The site on UPF0212 protein FQU85_11945, from Halobacteria, posed a mixed chemical problem. A helix and a neighboring strand presented nonpolar side chains and exposed backbone, bordered by both acidic and basic residues, so a binder had to cover a greasy surface while accommodating the polar groups around it. All structures and binding outcomes described here were computed from modeled complexes, not measured.

Target sequence: MDRRVVLEAAVPVYDVDTADEAVRIAIAKTGDSLNPDLNYVDIGPATRECPNCGEPENAAFVAADEGLVALELELTVYNVERDEHAARIARSELGRHLADVPLAVLDVADA

Starting nanobody sequence: QVQLQESGGGLVQAGGSLRLSCAASGTISSFWLLGWYRQAPGKEREFVATIWRNGYTLYADSVKGRFTISRDNAKNTVYLQMNSLKPEDTAVYYCAVGTRSYLSPDYWGQGTQVTVSS

Predicted complex (target, then binder):
């Protein structure tokens, strides 16, 4: 059974002025880290809501020219029996390429 | 193969509005990102707006607050609503789609001319 795995990555960026700039930089740097070995991983900003007001908020938090960006990473894991196995494989593959970047599995579904 | 066809360009007075459409031959819900880019004469193609499959949108600073990107998966179409147009917005506008990163879209449309007169 093939599984689609969605993860969130917390990617630090430096020398940025705005949250939108931080998002663009984080996507580019993550793509550089994953390619070419993991060229099948989709990279984009994570959706977030403000916990106080429920409005959509920027994927990046920027303070003092540094940023932390929540990215959503999505890949398909092929020929796995269980969701937890797919999640472990995905986390392990991404973790080898994204050293010191926290990763959390958000969802596992049939591909 | 994906084919993209832009429409809605034209001549408009400064302060006016236009809505660009991009019809895709493939199913746009399967693309990770969809975007609009533009190229003015003598300048490099520049990013305008991107929408990801999860609905997150990102805009160039020069258009933020004036332009809105959207998608309609049922009509297989992506839109760019352009309000409060300025002469500086004059360019050929390109629709683009990709599977990975907005920095390097996989497929491009032919372009549609937008001219904003003062």
């Amino acid at each position: 059974m093939d599984r689609r795995v969605v993860l969130e990555a917390a990617v630090p960026v430096y020398d940025v002025d705005t949250a939108d700039e931080a998002v663009r930089i984080a996507i580019a740097k993550t793509g550089d880290s994953l390619n070419p070995d993991l060229n099948y991983v989709d990279i984009g900003p994570a959706t977030r809501e403000c916990p106080n007001c429920g409005e959509p908020e920027n994927a990046a938090f920027v303070a003092a020219d540094e940023g932390l960006v929540a990215l959503e990473l999505e890949l398909t894991v092929y020929n796995v029996e269980r969701d937890e196995h797919a999640a472990r494989i995905a986390r392990s593959e991404l973790g080898r390429h994204l050293a010191d970047v926290p990763l959390a599995v958000l969802d596992v579904a049939d591909a | 193969q994906v084919q993209l066809q832009e429409s809605g360009g034209g001549l408009v007075q400064a302060g006016g509005s236009l809505r660009l459409s991009c019809a895709a031959s493939g199913t746009i819900s399967s693309f990770w990102l969809l975007g609009w880019y533009r190229q003015a004469p003598g300048k490099e193609r520049e990013f305008v707006a991107t929408i990801w499959r999860n609905g997150y949108t990102l805009y160039a600073d020069s258009v933020k607050g004036r332009f809105t990107i959207s998608r309609d998966n049922a009509k297989n179409t992506v839109y760019l609503q352009m309000n409060s147009l300025k002469p500086e917005d004059t360019a050929v506008y390109y629709c683009a789609v990709g599977t990975r990163s907005y920095l390097s879209p996989d497929y491009w449309g032919q372009g549609t001319q937008v001219t904003v007169s003062s």

Residues are numbered sequentially along each chain, not by an antibody convention. Each variant was built on and compared with the baseline, the best design up to that point. All substitutions were in the binder.

Variant 1 combined L58Y in CDR2 with L103I in CDR3. Leu58 had rested on the target's Asp20 and Arg24, while Leu103 only grazed its Ala28. Predicted affinity after the pair was greatly reduced. No reliable complex emerged, and neither substitution could be singled out.

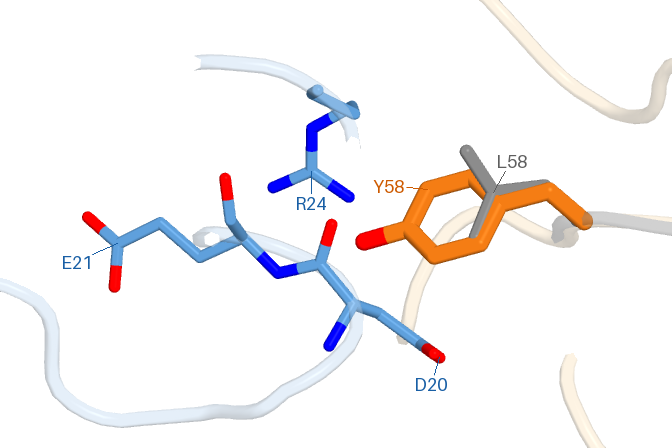
L58Y laid onto the earlier pose near target Asp20, Glu21 and Arg24, with the old side chain gray, the new one orange and target residues blue. These views use one predicted model apiece and draw its polar contacts as dashes; a bond that most other predictions lack is treated as absent in the text.

Variant 2 made Y102T and L103Y in CDR3, where Tyr102 had lain against the target's Ile27 and Leu103 had scarcely reached its Ala28. Modeled binding improved, and this became the baseline. Thr102 held no lasting contact, but Tyr103 covered the target's Ile27, Gly31 and Ile43, while the binder's Arg100 stopped packing against target Tyr40. An aromatic ring at 103 probably bridged helix and strand better than one at 102, though the substitutions were not tested separately.

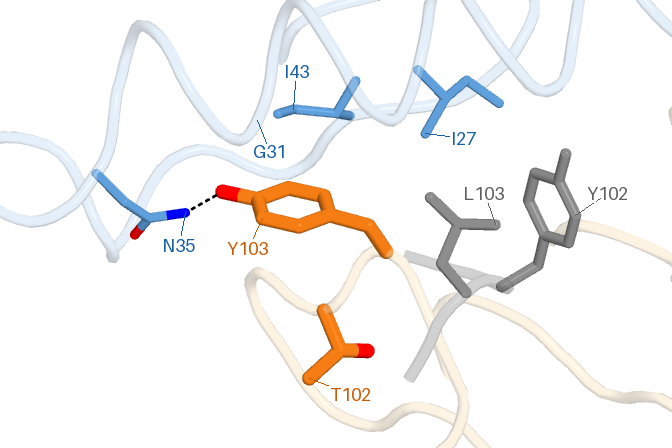
Y102T and L103Y, with the old binder laid onto the new pose, near target Ile27, Gly31, Asn35 and Ile43.

Variant 3 made Y56V in CDR2. Tyr56 had packed against the target's Pro45 and Ala59 and hydrogen-bonded to Asn58 and the Ala59 backbone. The substitution was predicted to compromise affinity. Val56 touched Pro45 and Thr47 but made neither hydrogen bond. The binder's Tyr59 gained a backbone hydrogen bond to target Asp20, and its Asp61 no longer sat near that like charge, but this apparently did not make up for tyrosine's reach and hydroxyl.

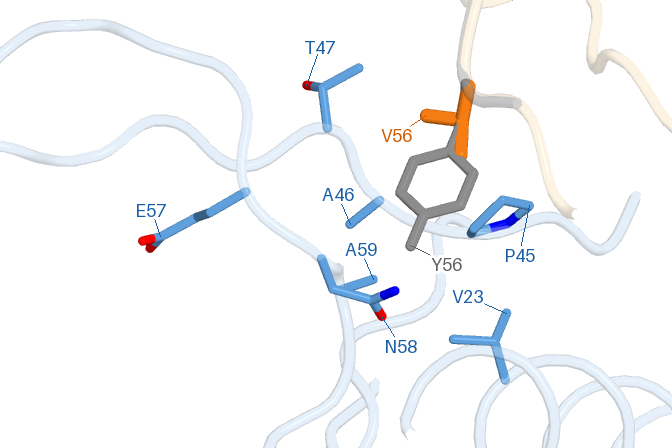
Y56V near target Pro45, Thr47, Asn58 and Ala59.

Variant 4 paired N54H in CDR2 with Y103F. Asn54 had hydrogen-bonded to the target's Pro45 backbone and Glu72 and touched Thr47; Tyr103 had covered Ile27, Gly31 and Ile43. Computed affinity fell steeply, with no dependable binding geometry. Phenylalanine keeps the ring, which made the lost amide a plausible but unproven cause.

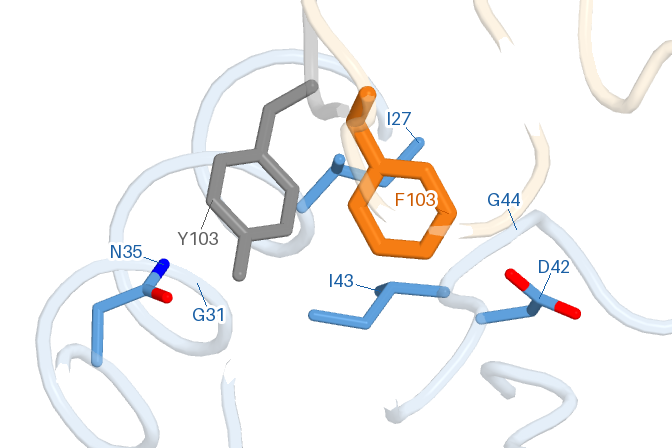
Y103F laid onto the earlier pose near target Ile27, Gly31 and Ile43.

Variant 5 made N54Y alone, replacing the amide that linked the target's Pro45 and Glu72. Modeled binding was much weaker, and the nanobody found no convincing placement. A large ring probably could not reproduce those two short-range hydrogen bonds.

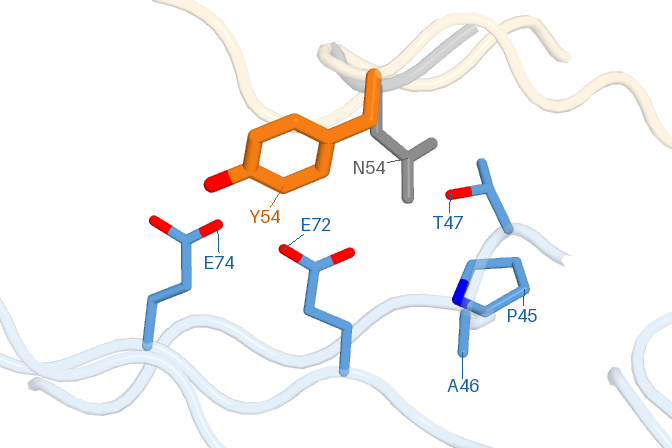
N54Y laid onto the earlier pose near target Pro45, Thr47 and Glu72.

Variant 6 made S101Y in CDR3. Ser101 had sat against the target's Tyr40 and hydrogen-bonded to its backbone. The substitution was predicted to compromise affinity severely. No trustworthy complex formed, perhaps because the loop ran too close to the target to admit a ring.

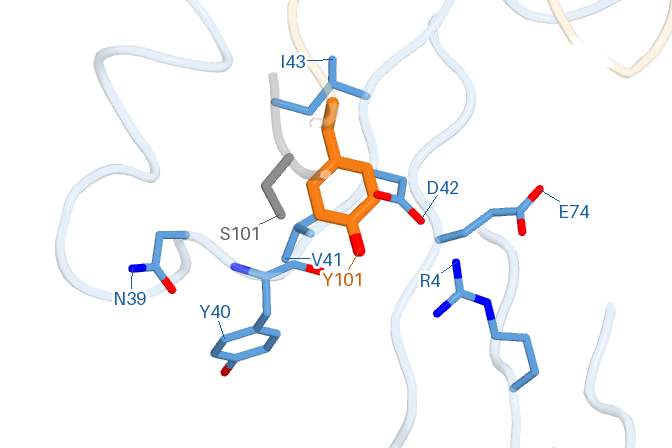
S101Y laid onto the earlier pose near target Asn39, Tyr40, Val41 and Asp42.

Variant 7 combined N54D with R100A in CDR3. Asn54 had bonded to the target's Pro45 and Glu72, whereas Arg100 only brushed Asp42 in this baseline. Predicted affinity was greatly reduced, and the binding mode was unresolved. Aspartate cannot donate the amide's hydrogen bonds and would face the negative Glu72, although removing the arginine may also have mattered.

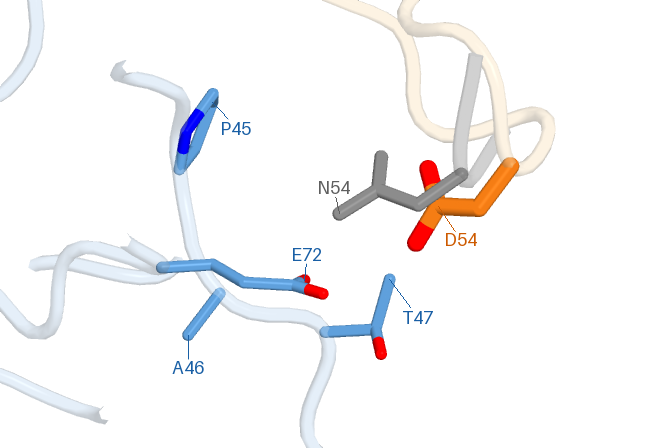
N54D laid onto the earlier pose near target Pro45, Thr47 and Glu72.

Variant 8 joined N54M to S101Y, replacing the hydrogen-bond partners of the target's Pro45, Glu72 and Tyr40. Modeled binding dropped sharply, with no reliable pose. S101Y had already done as much alone, so the effect of methionine could not be read.

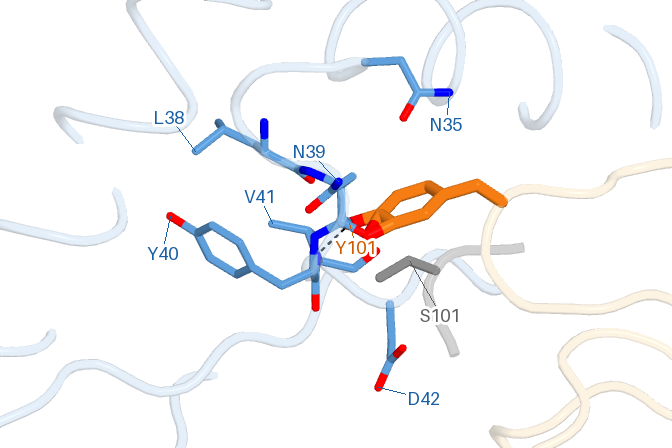
S101Y near target Asn39, Tyr40, Val41 and Asp42.

Variant 9 made R53E in CDR2 together with S101A. Arg53 had formed a salt bridge with the target's Glu74 while lying near its Arg4, and Ser101 had bonded to the Tyr40 backbone. The pair was predicted to compromise affinity heavily. No credible complex was obtained. Charge reversal could have turned attraction to Glu74 into repulsion, but the alanine's share was unknown.

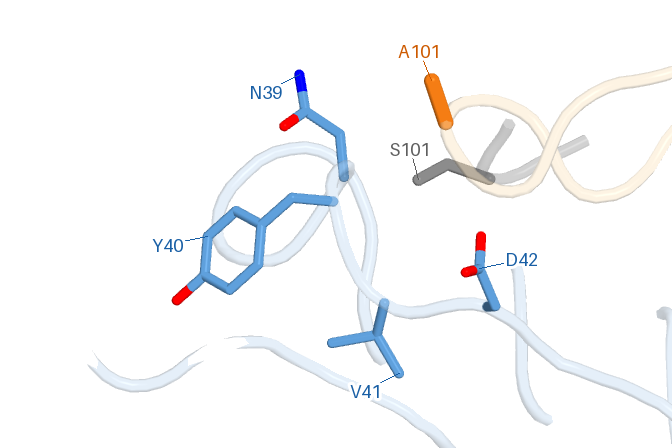
S101A laid onto the earlier pose near target Asn39, Tyr40, Val41 and Asp42.

Variant 10 combined S101T and Y103I, altering the serine beside the target's Tyr40 and the ring over its Ile27, Gly31 and Ile43. Computed affinity was far lower, and the placement was uncertain. Both new residues branch next to the backbone, which may have crowded the loop, and isoleucine lacks a broad, flat face.

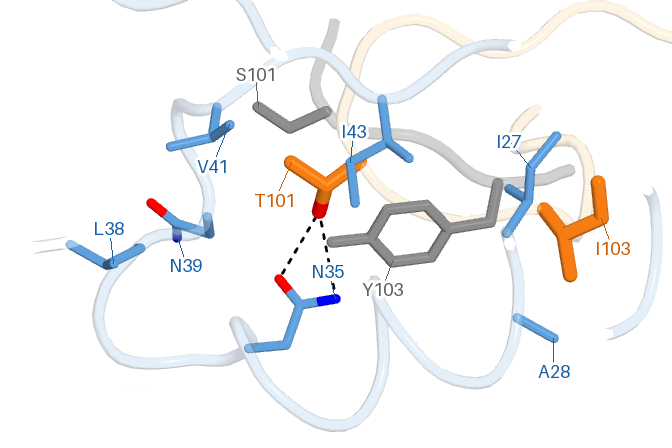
S101T and Y103I near target Ile27, Asn39, Val41 and Ile43.

Variant 11 made Y56H and Y103K. Tyr56 had engaged the target's Pro45, Asn58 and Ala59, and Tyr103 its Ile27, Gly31 and Ile43. Modeled binding weakened greatly, leaving no dependable contacts to inspect. Histidine's shorter reach and lysine's charge on a nonpolar patch were both possible causes.

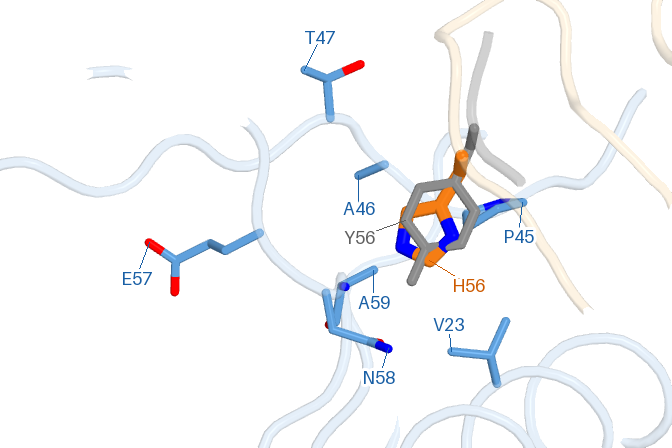
Y56H near target Pro45, Thr47, Asn58 and Ala59.

Variant 12 paired S101T with Y103G, again at the residues facing the target's Tyr40 and its Ile27 patch. The substitutions were predicted to compromise affinity severely, and no settled complex resulted. Glycine left no side chain to cover the patch, but its effect could not be separated from threonine's.

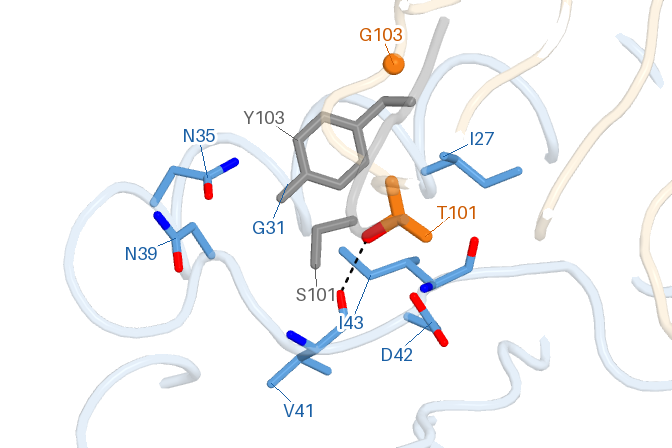
S101T and Y103G near target Ile27, Gly31, Asp42 and Ile43.

Variant 13 combined L58T and Y103R. In this baseline Leu58 had packed against the target's Asp20, Val23 and Arg24, and Tyr103 against Ile27, Gly31 and Ile43. Predicted affinity was greatly reduced. Thr58 kept only Val23, while Arg103 touched Gly31 and hydrogen-bonded to its backbone and to Asn35, leaving both isoleucines. The binder also gained a backbone bond from Tyr59 to target Asp20 and shed two like-charge approaches, yet the packing lost at both positions seemingly outweighed these polar gains.

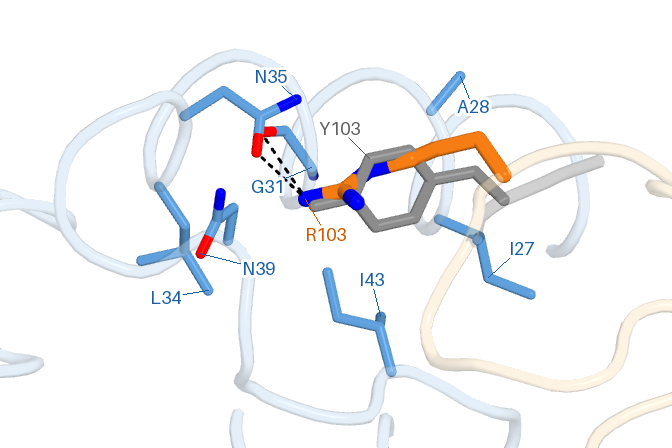
Y103R near target Ile27, Gly31, Asn35 and Ile43.

Variant 14 made W52I in CDR2, where Trp52 had lain across the target's Ile27, Gly44 and Pro45. Modeled binding was far weaker, with no convincing pose. Nonpolar character alone appeared insufficient; the wide indole probably spanned a surface that isoleucine could not.

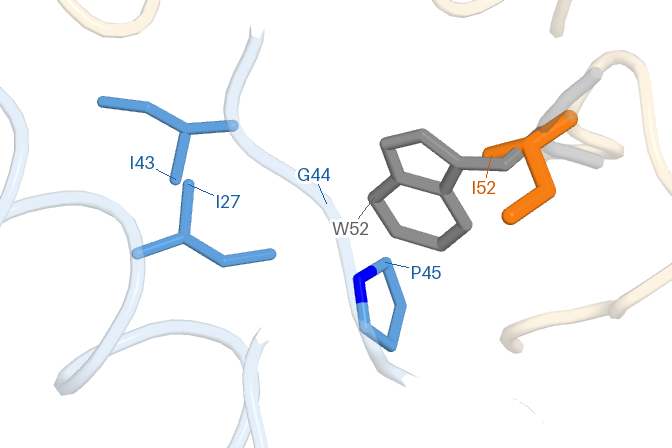
W52I laid onto the earlier pose near target Ile27, Ile43, Gly44 and Pro45.

Variant 15 made N54Q, lengthening by one carbon the side chain bonded to the target's Pro45 and Glu72. The substitution was predicted to compromise affinity severely. No reliable complex formed even though the amide remained, suggesting that its exact position mattered.

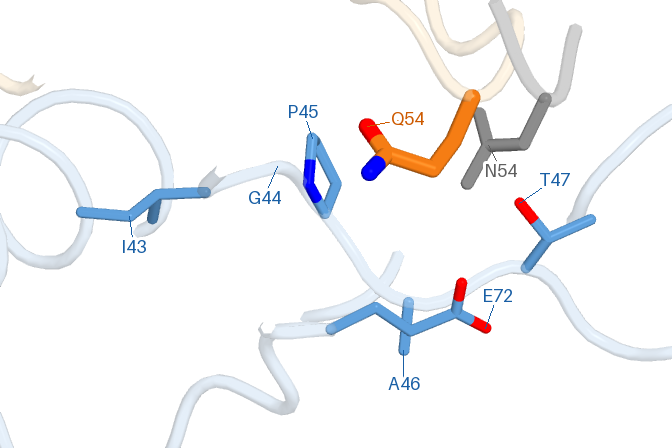
N54Q near target Pro45, Thr47 and Glu72.

Variant 16 made S101T alone, adding a methyl group to the serine against the target's Tyr40. Computed affinity fell sharply, and the binding geometry was unresolved. Because the hydroxyl was retained, bulk or restricted backbone motion was the likelier cause. This also meant that threonine alone could have accounted for variants 10 and 12.

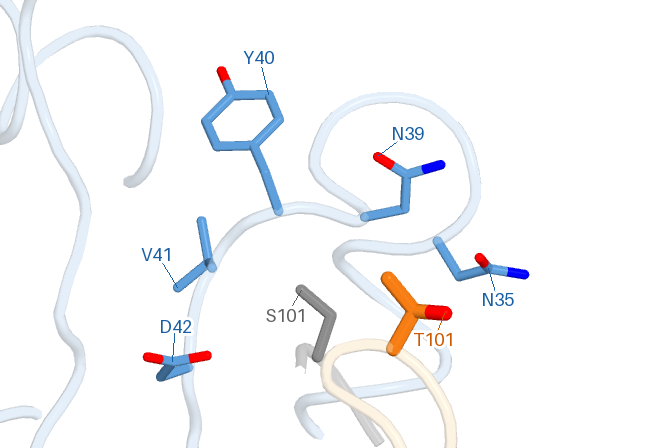
S101T near target Asn39, Tyr40, Val41 and Asp42.

Variant 17 combined S101A and Y103G, removing the hydroxyl by the target's Tyr40 and the ring over Ile27, Gly31 and Ile43. Modeled binding was greatly reduced, with no trustworthy placement. Loss of the ring was a reasonable explanation, but alanine was never tested by itself.

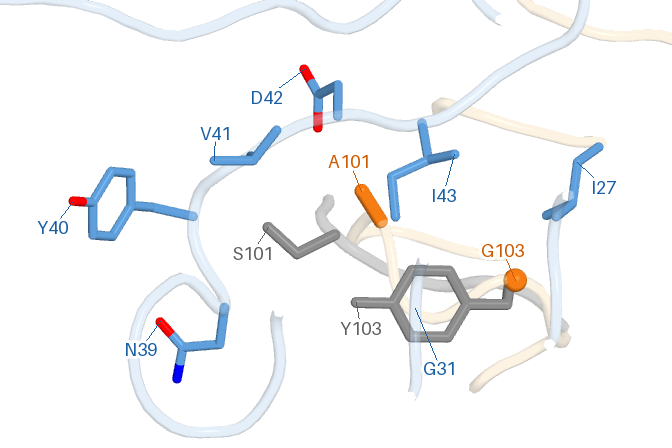
S101A and Y103G near target Ile27, Gly31, Tyr40 and Ile43.

Variant 18 made S101G, removing the side chain from the residue that had touched and bonded to the target's Tyr40. The substitution was predicted to boost affinity, and it joined Y102T and L103Y in the baseline. Gly101 hydrogen-bonded through its backbone to target Asp42, and the binder's Arg100 formed a salt bridge with the same residue, despite nearing target Arg4. Glycine's small size and flexibility probably let the loop settle against the strand, consistent with the results for threonine and tyrosine.

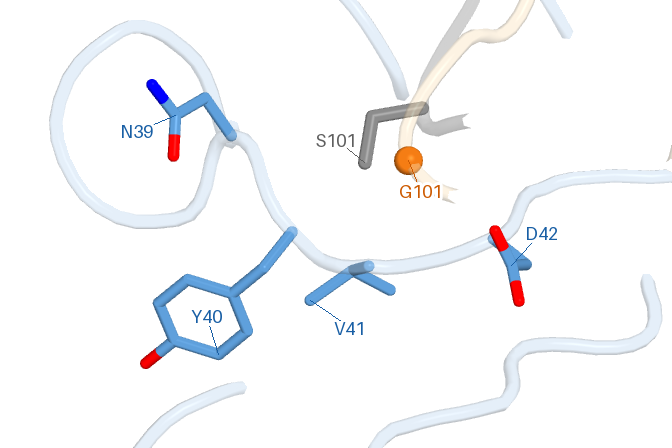
S101G near target Asn39, Tyr40, Val41 and Asp42.

Variant 19 made L58M, where leucine had packed against the target's Asp20, Val23 and Arg24. Predicted affinity was reduced, and the baseline stood. Met58 touched the same three residues. Elsewhere, the binder's Trp52 lost contact with target Gly44, Arg53 gained a salt bridge to Asp42, and Arg100 was no longer near Arg4. These mixed changes did not clearly explain the result.

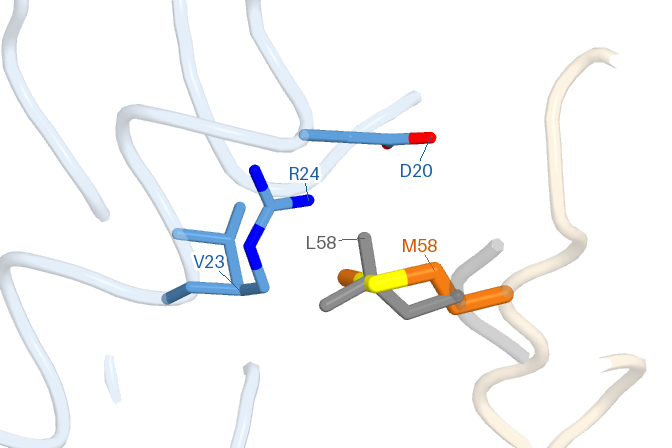
L58M near target Asp20, Val23 and Arg24.

The best design was variant 18, carrying S101G, Y102T and L103Y. Its predicted binding was far better than the starting nanobody's, although the modeled interface was only moderately certain.

Final sequence: QVQLQESGGGLVQAGGSLRLSCAASGTISSFWLLGWYRQAPGKEREFVATIWRNGYTLYADSVKGRFTISRDNAKNTVYLQMNSLKPEDTAVYYCAVGTRGTYSPDYWGQGTQVTVSS

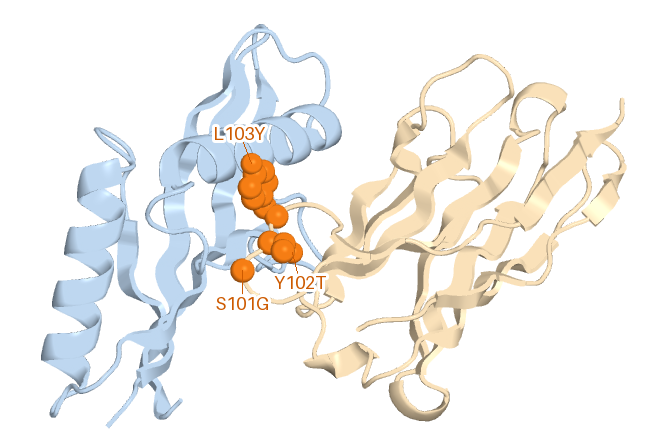
The whole final complex, with the target pale blue, the binder pale orange and side chains that differ from the start as orange spheres.

The predictions favored broad aromatic side chains over the target's helix and strand: Trp52 on Ile27, Gly44 and Pro45, and Tyr103 on Ile27, Ala28, Gly31 and Ile43, with a hydrogen bond to Asp32 in the final model. They favored Asn54 for precise bonds to the target's Pro45 backbone and Glu72, Tyr56 for reaching Asn58 and Ala59, and Leu58 against Asp20, Val23 and Arg24. At binder position 101 they preferred glycine, whose backbone joined Arg100 in engaging target Asp42. The binder's Trp32 on the strand, Phe47 on Arg24 and Lys64 paired with Asp20 also contributed contacts but were never varied.

Single substitutions argued against added bulk at 101, longer or larger residues at 54, smaller aliphatic residues at 52 and 56, and methionine at 58. Replacing Tyr103 or reversing the charge at 53 was disfavored only in combination with other changes, so those cautions were less firm.